Client: What is the target?

Consultant: A death-on-curing family toxin from a type II toxin-antitoxin system in Chloroflexota, possibly just one domain of it.

Client: Where is the site? My binder is an antibody Fv, and each chain is numbered sequentially.

Target: MAINYLSQFDMLQIRTKLAAELREQFDVMNLNGLQSALAAPRQVVFGQELYPLLWDKAATLLTLLIRNHPFYDGNKRIAMLGVREFLRRNGWQLVVSHEEASAFTKGIVLGRNDVDEVKAWLQAHTHALQP

Starting design: VH: EVKLVESGGGLVKPGGSLKLSCAASGFSFSKYRMSWVRQSPEKRLEWVAEVLPNGIRKYYPDTVTGRFTISRDNAKNILYLEMSSLRSEDTAMYYCTRALPEKGDDRSFGYWGQGTLVTVSA VL: DILLTQSPASLSASVGETVTITCRASENIDDDLAWYQQKQGKSPQLLVYNADELAEGVPSRFSGSGSDTQFSLKINTLQPEDFGTYYCQHGFRRPLTFGGGTKLEIK

Folding the sequences together gives this model.
Amino acid sequence: MAINYLSQFDMLQIRTKLAAELREQFDVMNLNGLQSALAAPRQVVFGQELYPLLWDKAATLLTLLIRNHPFYDGNKRIAMLGVREFLRRNGWQLVVSHEEASAFTKGIVLGRNDVDEVKAWLQAHTHALQP
Amino acid sequence: EVKLVESGGGLVKPGGSLKLSCAASGFSFSKYRMSWVRQSPEKRLEWVAEVLPNGIRKYYPDTVTGRFTISRDNAKNILYLEMSSLRSEDTAMYYCTRALPEKGDDRSFGYWGQGTLVTVSA
Amino acid sequence: DILLTQSPASLSASVGETVTITCRASENIDDDLAWYQQKQGKSPQLLVYNADELAEGVPSRFSGSGSDTQFSLKINTLQPEDFGTYYCQHGFRRPLTFGGGTKLEIK
């Protein structure tokens, strides 16, 4: 099945919507970091996808959106909203409390969660959407 | 080692102006948002200015908006606070602060200078 | 603006005791709360960020906890060097605000 990836425009719209809600700006700090994070899920090495499964793609996306620090502020929240939208486009609903999401993304920032742990966490908190 | 050294404080009359400086060293200055925090004689702490790493976005609370201007010189590693229309309630120790490491969205004040005293008195 | 209310305003304790200081936010601030210690004549110093993360070099007898609107700083086995004033501060959104402080005095 074809994967529906996020574009830079999608991420900037998520940023703008959150910033308006919070009366913040969340301007782009590192555009290359944003673009790199969005490109990573489709990366190919030696003729093979580096992240072949949806869950590998989602985990890599979330991790890099946080670690690349693409915005001056709001990176954890924007990244979580981004991965939620990525999963939704691909038939999955992320169901997690605000508090749980905040605690988990804090772990990614602090280097406590590797990509495999991020993958497991996402799988544990998602459900298939009904057609 | 992170080092922040404020200067430029002093005694000024109401309505006057001052420009504070903060010399920064021991870190990649242009990567970090920088702030000014003041402490009143009553020991109340107040955030009064923030500037993002590129120097373009600046933020202030209502108490100082229109009177204070934060700026930075990334080539010289200096943070500034220009204060005008000073009032007696602006009397405080003014601290230069730097965020924690450039990861995540933490807005705590990780490193503080020794402060520079501003006294506004008739 | 988000108001932080600290309690108690002042507190006396003996060396070796365990003390707890609280900070209440007027609205949900997730875990975006920091704690500072200020000793007499010194600048504030960061103790805890993200509600429960110890800053570098801070002794393990300090711990932070809480989320949403209720936060605590706990000092186990109080030492003579721990007296001073403690402040909470939120980073959830601008303006960034501080609590009014808690003065900890040695009995």
């Amino acid at each position: 099945m074809a994967i529906n990836y996020l574009s830079q425009f999608d991420m900037l719209q998520i940023r703008t919507k959150l910033a308006a809600e919070l009366r913040e700006q969340f301007d782009v700090m590192n555009l290359n970091g944003l673009q790199s994070a969005l490109a990573a899920p489709r990366q190919v090495v030696f003729g093979q996808e580096l992240y072949p499964l949806l869950w590998d793609k989602a985990a890599t996306l979330l991790t890099l959106l946080i670690r690349n620090h693409p915005f001056y502020d709001g990176n954890k929240r924007i990244a979580m909203l981004g991965v939620r939208e990525f999963l939704r486009r691909n038939g999955w609903q992320l169901v997690v409390s605000h508090e749980e999401a905040s605690a988990f993304t804090k772990g990614i920032v602090l280097g406590r969660n590797d990509v495999d742990e991020v993958k497991a966490w996402l799988q544990a908190h998602t459900h298939a959407l009904q057609p | 080692e992170v080092k922040l050294v404020e200067s430029g404080g002093g005694l000024v009359k109401p309505g006057g102006s001052l420009k504070l400086s903060c010399a920064a060293s021991g870190f990649s200055f242009s990567k970090y948002r920088m702030s000014w925090v003041r402490q009143s004689p009553e020991k109340r702490l107040e955030w009064v200015a923030e500037v993002l790493p590129n120097g373009i976005r600046k933020y202030y609370p209502d108490t100082v908006t229109g009177r204070f201007t934060i700026s930075r010189d990334n080539a010289k590693n200096i943070l500034y606070l220009e204060m005008s229309s000073l009032r007696s309630e602006d009397t405080a120790m003014y601290y230069c602060t730097r965020a924690l490491p450039e990861k995540g969205d933490d807005r705590s004040f990780g490193y503080w200078g020794q402060g520079t005293l501003v006294t506004v008195s008739a | 603006d988000i108001l932080l209310t600290q309690s108690p305003a002042s507190l006396s304790a003996s060396v070796g005791e365990t003390v707890t200081i609280t900070c209440r936010a007027s609205e949900n601030i997730d875990d975006d709360l920091a704690w500072y210690q200020q000793k007499q004549g010194k600048s504030p110093q960061l103790l805890v960020y993200n509600a429960d993360e110890l800053a570098e070099g801070v002794p393990s007898r300090f711990s932070g906890s809480g989320s949403d609107t209720q936060f605590s700083l706990k000092i186990n086995t109080l030492q003579p060097e721990d007296f001073g004033t403690y402040y909470c501060q939120h980073g959830f959104r601008r303006p960034l605000t501080f609590g009014g402080g808690t003065k900890l005095e040695i009995k």

Consultant: It spans target residues L22 to D27, H69 to R77, and H98 to R112. Binder residues are marked heavy or light; the rest are the target's. All structures here, and all verdicts on binding, come from computation rather than measurement.

Client: What about light F92Y in CDR-L3? The phenylalanine only grazes R77.

Consultant: It is predicted to bind better and becomes the current lead. Tyrosine packs against L22, and its backbone hydrogen-bonds to R77. The added hydroxyl may help seat the ring.

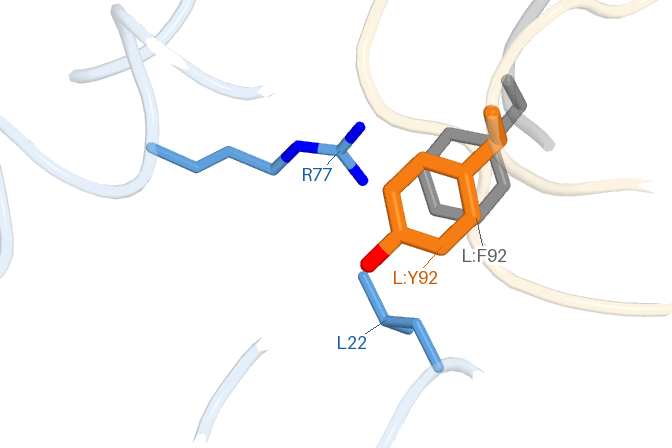
Light F92Y beside target L22 and R77, with the old side chain gray, the new one orange and target residues blue. Only one of the repeated predictions is pictured each time, with dashes for its possible hydrogen bonds; some don't hold up in repeat predictions, and the text doesn't count them.

Client: And light Y92H, replacing the tyrosine that contacts L22 and R77?

Consultant: Predicted affinity decreases sharply, and no reliable pose emerges. Histidine's smaller, more polar ring probably cannot supply the same packing.

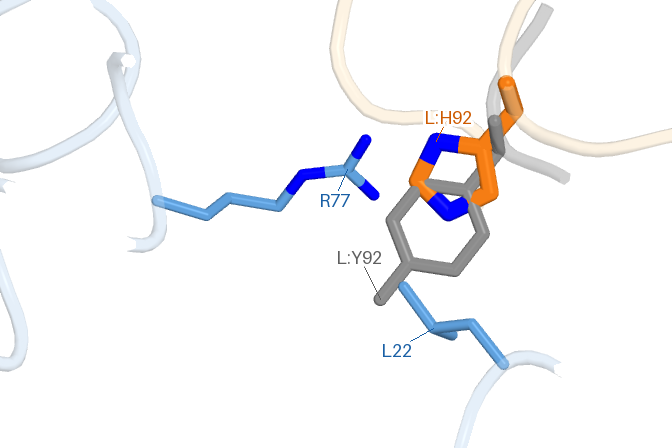
Light Y92H with target L22 and R77.

Client: Heavy G104 in CDR-H3 hydrogen-bonds to H69 through its backbone. What does G104N do?

Consultant: It is expected to help, so it joins the current lead. The backbone now bonds to K76, and the asparagine rests against V109. Replacing flexible glycine may steady the loop.

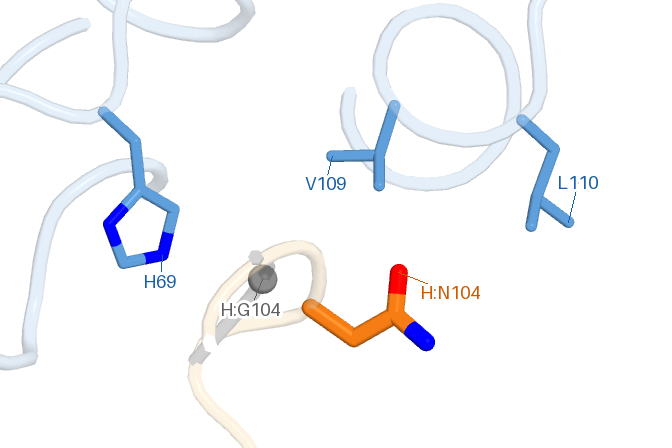
Heavy G104N with target H69, V109 and L110.

Client: What of heavy R33H in CDR-H1? In the current lead, the arginine only brushes Y72 and D73.

Consultant: That variant is much less likely to bind, by the model, and its placement is uncertain. Such faint contacts hardly explain this, but the arginine forms a salt bridge with D73 in the starting design, so its reach and charge may matter.

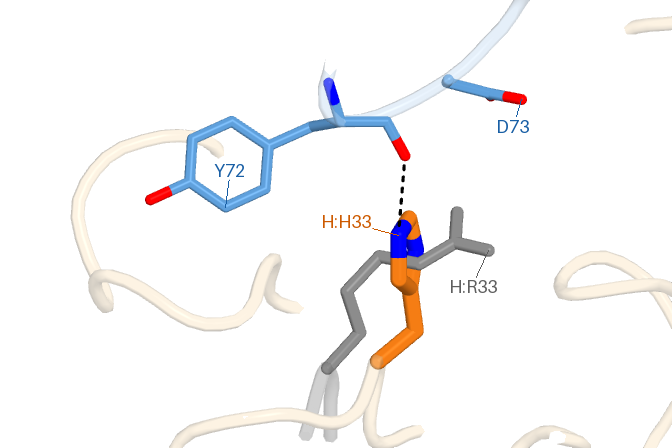
Heavy R33H with target Y72 and D73.

Client: Suppose light Y92, now packed against both L22 and R77, reverts through Y92F?

Consultant: It is predicted to bind far worse. Phenylalanine scarcely reaches R77, and the L22 packing and backbone bond disappear. Only the hydroxyl differs, so it presumably positions the residue.

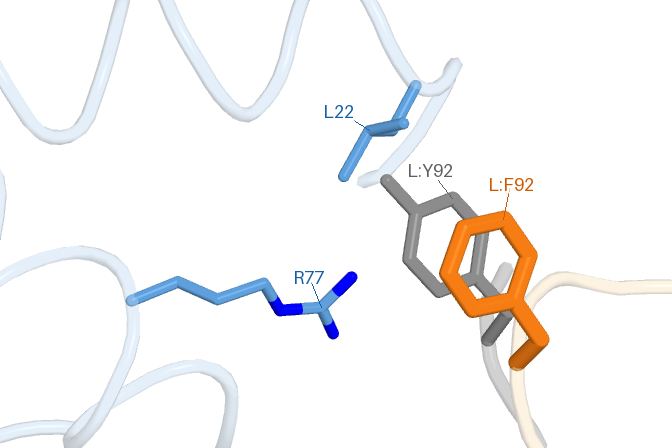
Light Y92F with target L22 and R77.

Client: How about light Y92T, with threonine taking tyrosine's place against L22 and R77?

Consultant: Expect it to hurt badly; the model settles on no convincing pose. A hydroxyl on a short side chain apparently cannot replace the ring.

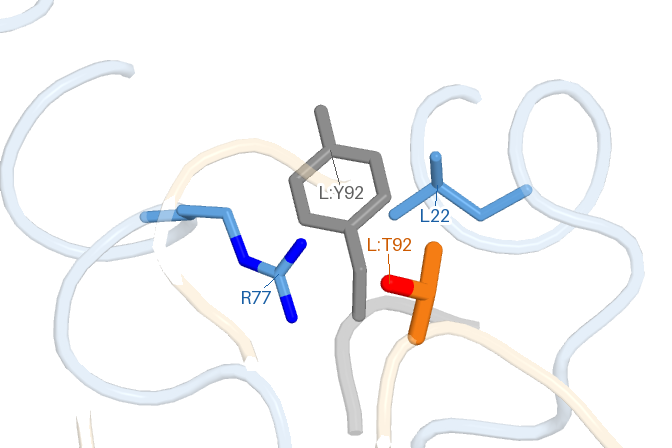
Light Y92T with target L22 and R77.

Client: Take heavy S28T, heavy K103Y and light I29V together. Heavy K103 skims H69 and V109; the other two have no stable target contact.

Consultant: Predicted affinity decreases. The tyrosine packs against L110 and the other two stay unengaged, while heavy N104 loses its bond to K76. CDR-H3 may shift unfavorably, but no single edit can be blamed.

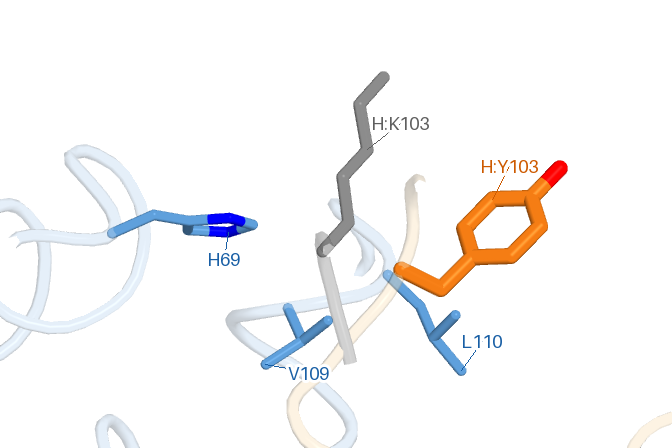
Heavy K103Y with target H69, V109 and L110.

Client: What about heavy L52N, heavy N104G and light D32E? Heavy L52 lies against Y72, heavy N104 contacts K76 and V109, and light D32 grazes R77.

Consultant: Together they are predicted to bind much worse. Heavy N52 still meets Y72, the glycine bonds to H69 instead of K76, and light E32 only brushes K76 and R77. Undoing the earlier glycine replacement plausibly contributes, though the effects are mixed together.

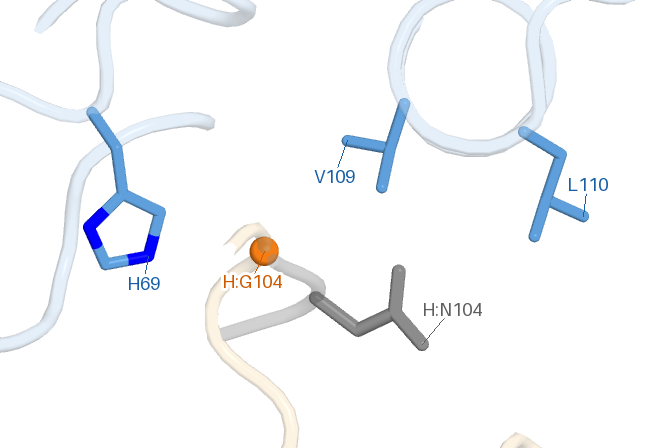
Heavy N104G with target H69, V109 and L110.

Client: Light D52 in CDR-L2 forms a salt bridge with K106. What happens with D52T?

Consultant: Predicted affinity is essentially unchanged, and the current lead stays. Threonine hydrogen-bonds to K106, so a neutral polar partner seems sufficient, perhaps because light E53 also pairs with that lysine.

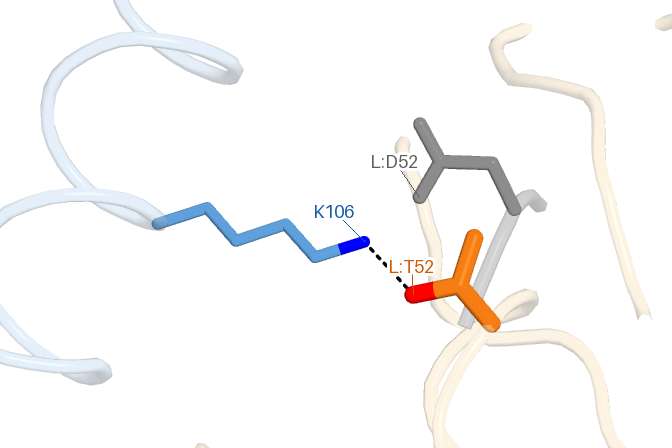
Light D52T with target K106.

Client: Consider heavy L52I, light D31N and light N50G. Heavy L52 packs against Y72, light D31 forms a salt bridge with K106, and the light N50 backbone bonds to K106.

Consultant: This variant is far more likely to bind, by the model, and becomes the current lead. Isoleucine keeps the Y72 packing and glycine the K106 bond, while light N31 packs against S102 and bonds to its backbone. Heavy D105 gains a backbone bond to K76 as heavy N104 loses its own. The Fv may sit more snugly, but this variant alone cannot apportion credit.

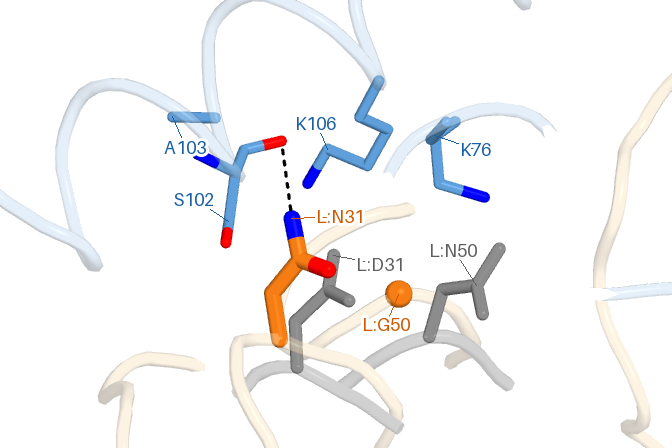
Light D31N and N50G with target K76, S102, A103 and K106.

Client: And light N31W, replacing the CDR-L1 asparagine that bonds to S102?

Consultant: It is expected to hurt greatly. Tryptophan spreads over E99, S102 and A103, but the hydrogen bond goes, and heavy D105 loses its salt bridge and backbone bond to K76. The bulk probably displaces the binder.

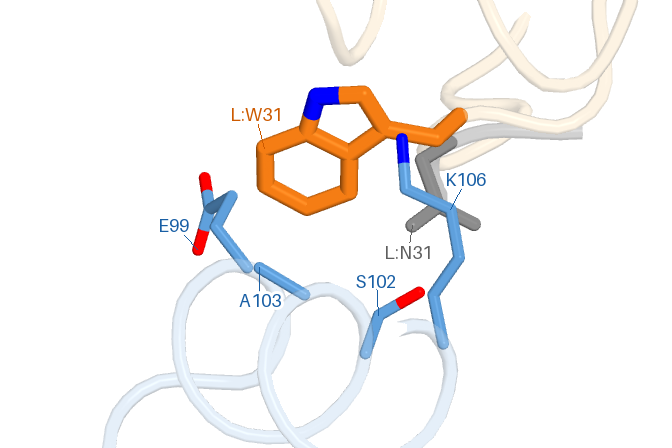
Light N31W with target E99, S102, A103 and K106.

Client: Heavy R107 in CDR-H3 forms salt bridges with E24 and D73, though it sits near positive R77. How does R107H fare?

Consultant: It is predicted to bind worse. Histidine offers a hydrogen bond to D73 but neither salt bridge, and heavy R33 loses its bonds to Y72 and D73. This acidic patch seems to favor a long, positive side chain.

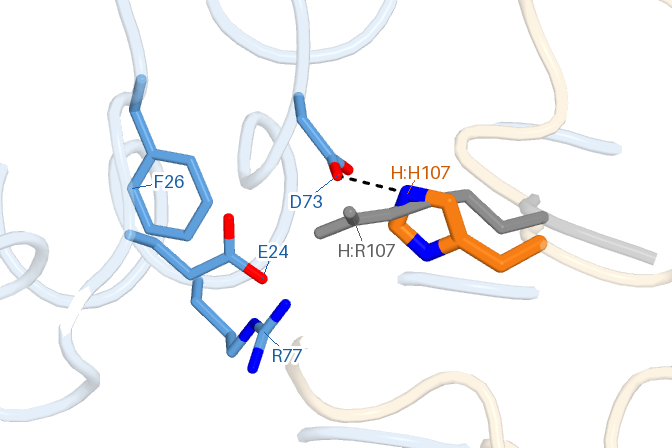
Heavy R107H with target E24, F26, D73 and R77.

Client: What if light G50, whose backbone bonds to K106, goes back through G50N?

Consultant: Predicted affinity decreases steeply. Asparagine keeps that bond and adds packing on K106, yet light N31 loses its bond to the S102 backbone, and heavy D105 its salt bridge with K76. Glycine evidently matters, perhaps by leaving room for a closer approach.

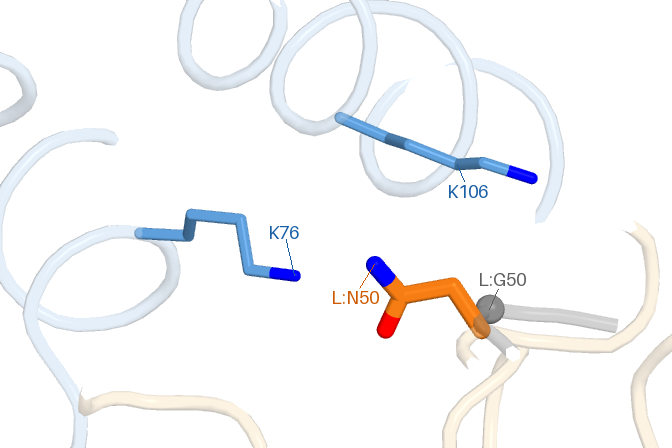
Light G50N with target K76 and K106.

Client: How about heavy I52V, heavy Y59F and light D30L? Heavy I52 packs against Y72, heavy Y59 skims Q25 and D73, and light D30 rests on S102.

Consultant: The combination is less likely to bind, by the model. Valine retains Y72, phenylalanine makes no lasting contact, and leucine covers H98 and S102. Light N31 now bonds to the side chain of S102 instead of its backbone, which might matter, but the cause is unresolved.

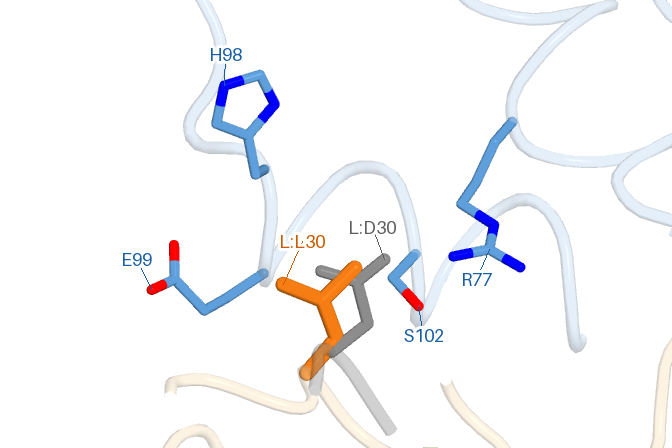
Light D30L with target R77, H98, E99 and S102.

Client: Take light Y49E, E53R and Y92F. Framework residue light Y49 brushes L110; light E53 packs against K106 and L110 and forms salt bridges with K106 and R112; light Y92 contacts L22 and R77.

Consultant: They are expected to hurt severely, leaving no dependable pose. Light Y92F is already costly alone. An arginine facing K106 and R112 probably adds repulsion, though that edit isn't isolated.

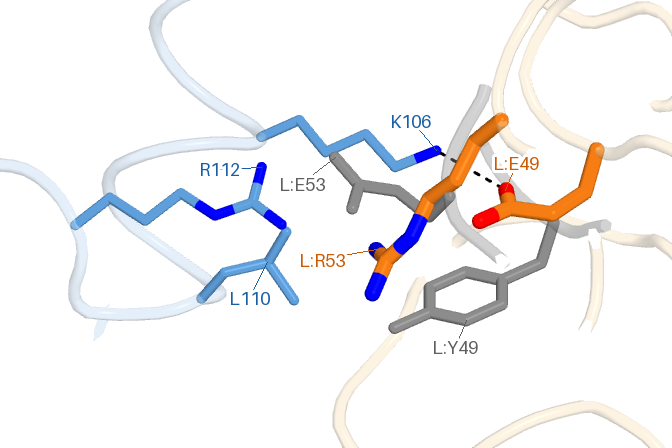
Light E53R and Y49E with target K106, L110 and R112.

Client: What does light N31D do, given that the asparagine packs against S102 and bonds to its backbone?

Consultant: It is predicted to bind far worse. Aspartate regains the K106 salt bridge and bonds to the S102 side chain, but heavy D105 loses its salt bridge and backbone bond to K76. Asparagine's amide can donate a hydrogen bond to a backbone carbonyl, which aspartate cannot, and that may set the pose.

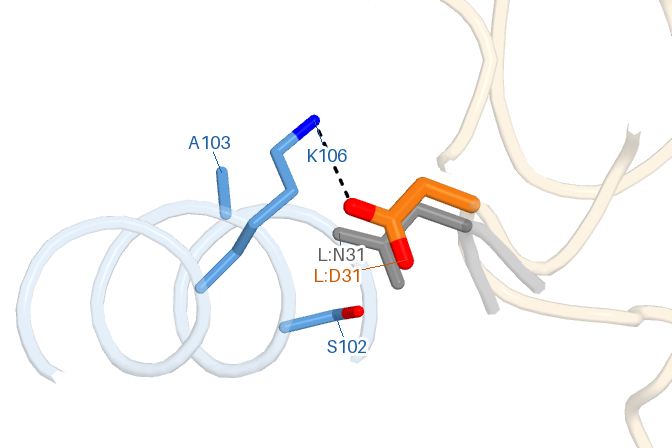
Light N31D with target S102, A103 and K106.

Client: And light Y92S, with serine where tyrosine meets L22 and R77?

Consultant: Predicted affinity decreases heavily, with no trustworthy pose. As with threonine, the hydroxyl seems insufficient without the ring.

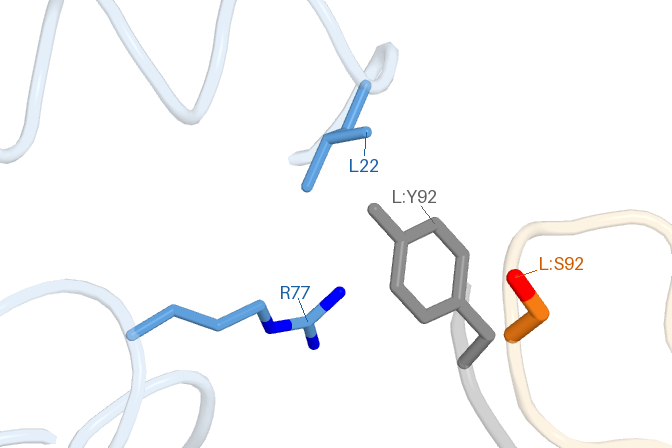
Light Y92S with target L22 and R77.

Client: Which design comes out best?

Consultant: The one carrying heavy L52I and G104N with light D31N, N50G and F92Y. It is predicted to bind far better than the start, with a confidently modelled interface.

Final design: VH: EVKLVESGGGLVKPGGSLKLSCAASGFSFSKYRMSWVRQSPEKRLEWVAEVIPNGIRKYYPDTVTGRFTISRDNAKNILYLEMSSLRSEDTAMYYCTRALPEKNDDRSFGYWGQGTLVTVSA VL: DILLTQSPASLSASVGETVTITCRASENIDNDLAWYQQKQGKSPQLLVYGADELAEGVPSRFSGSGSDTQFSLKINTLQPEDFGTYYCQHGYRRPLTFGGGTKLEIK

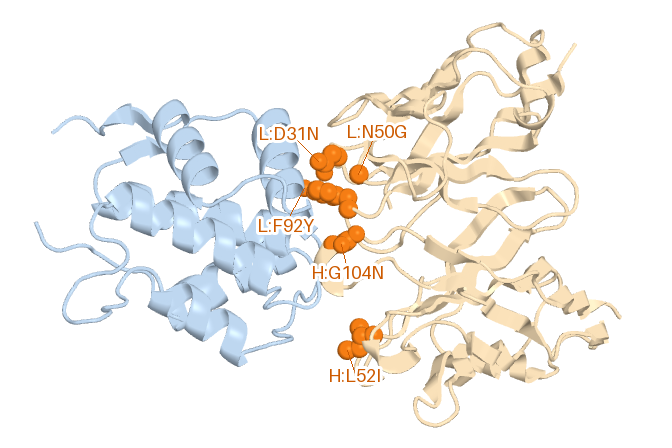
The whole final complex, with the target pale blue, the binder pale orange and side chains that differ from the start as orange spheres.

Client: So what does this target want from a binder?

Consultant: The predictions favor tyrosine at light 92 against L22 and R77, asparagine at light 31 against S102, and glycine at light 50 beside K106. They favor arginines at heavy 33 and 107 facing D73, with the latter also reaching E24, and asparagine over glycine at heavy 104. Light 52 accepts aspartate or threonine.

The modelled interface also rests on heavy D105 at N75 and K76, heavy I52 on Y72, heavy R57 at D27, light R94 at E24 and D73, and light E53 at K106 and R112, though none is varied alone.

The predictions argue against phenylalanine, histidine or small residues at light 92, bulk or negative charge at light 31, asparagine at light 50, and histidine in place of heavy R33 or R107. Added packing or an extra salt bridge is not expected to help if it unsettles the contacts with S102 and K76.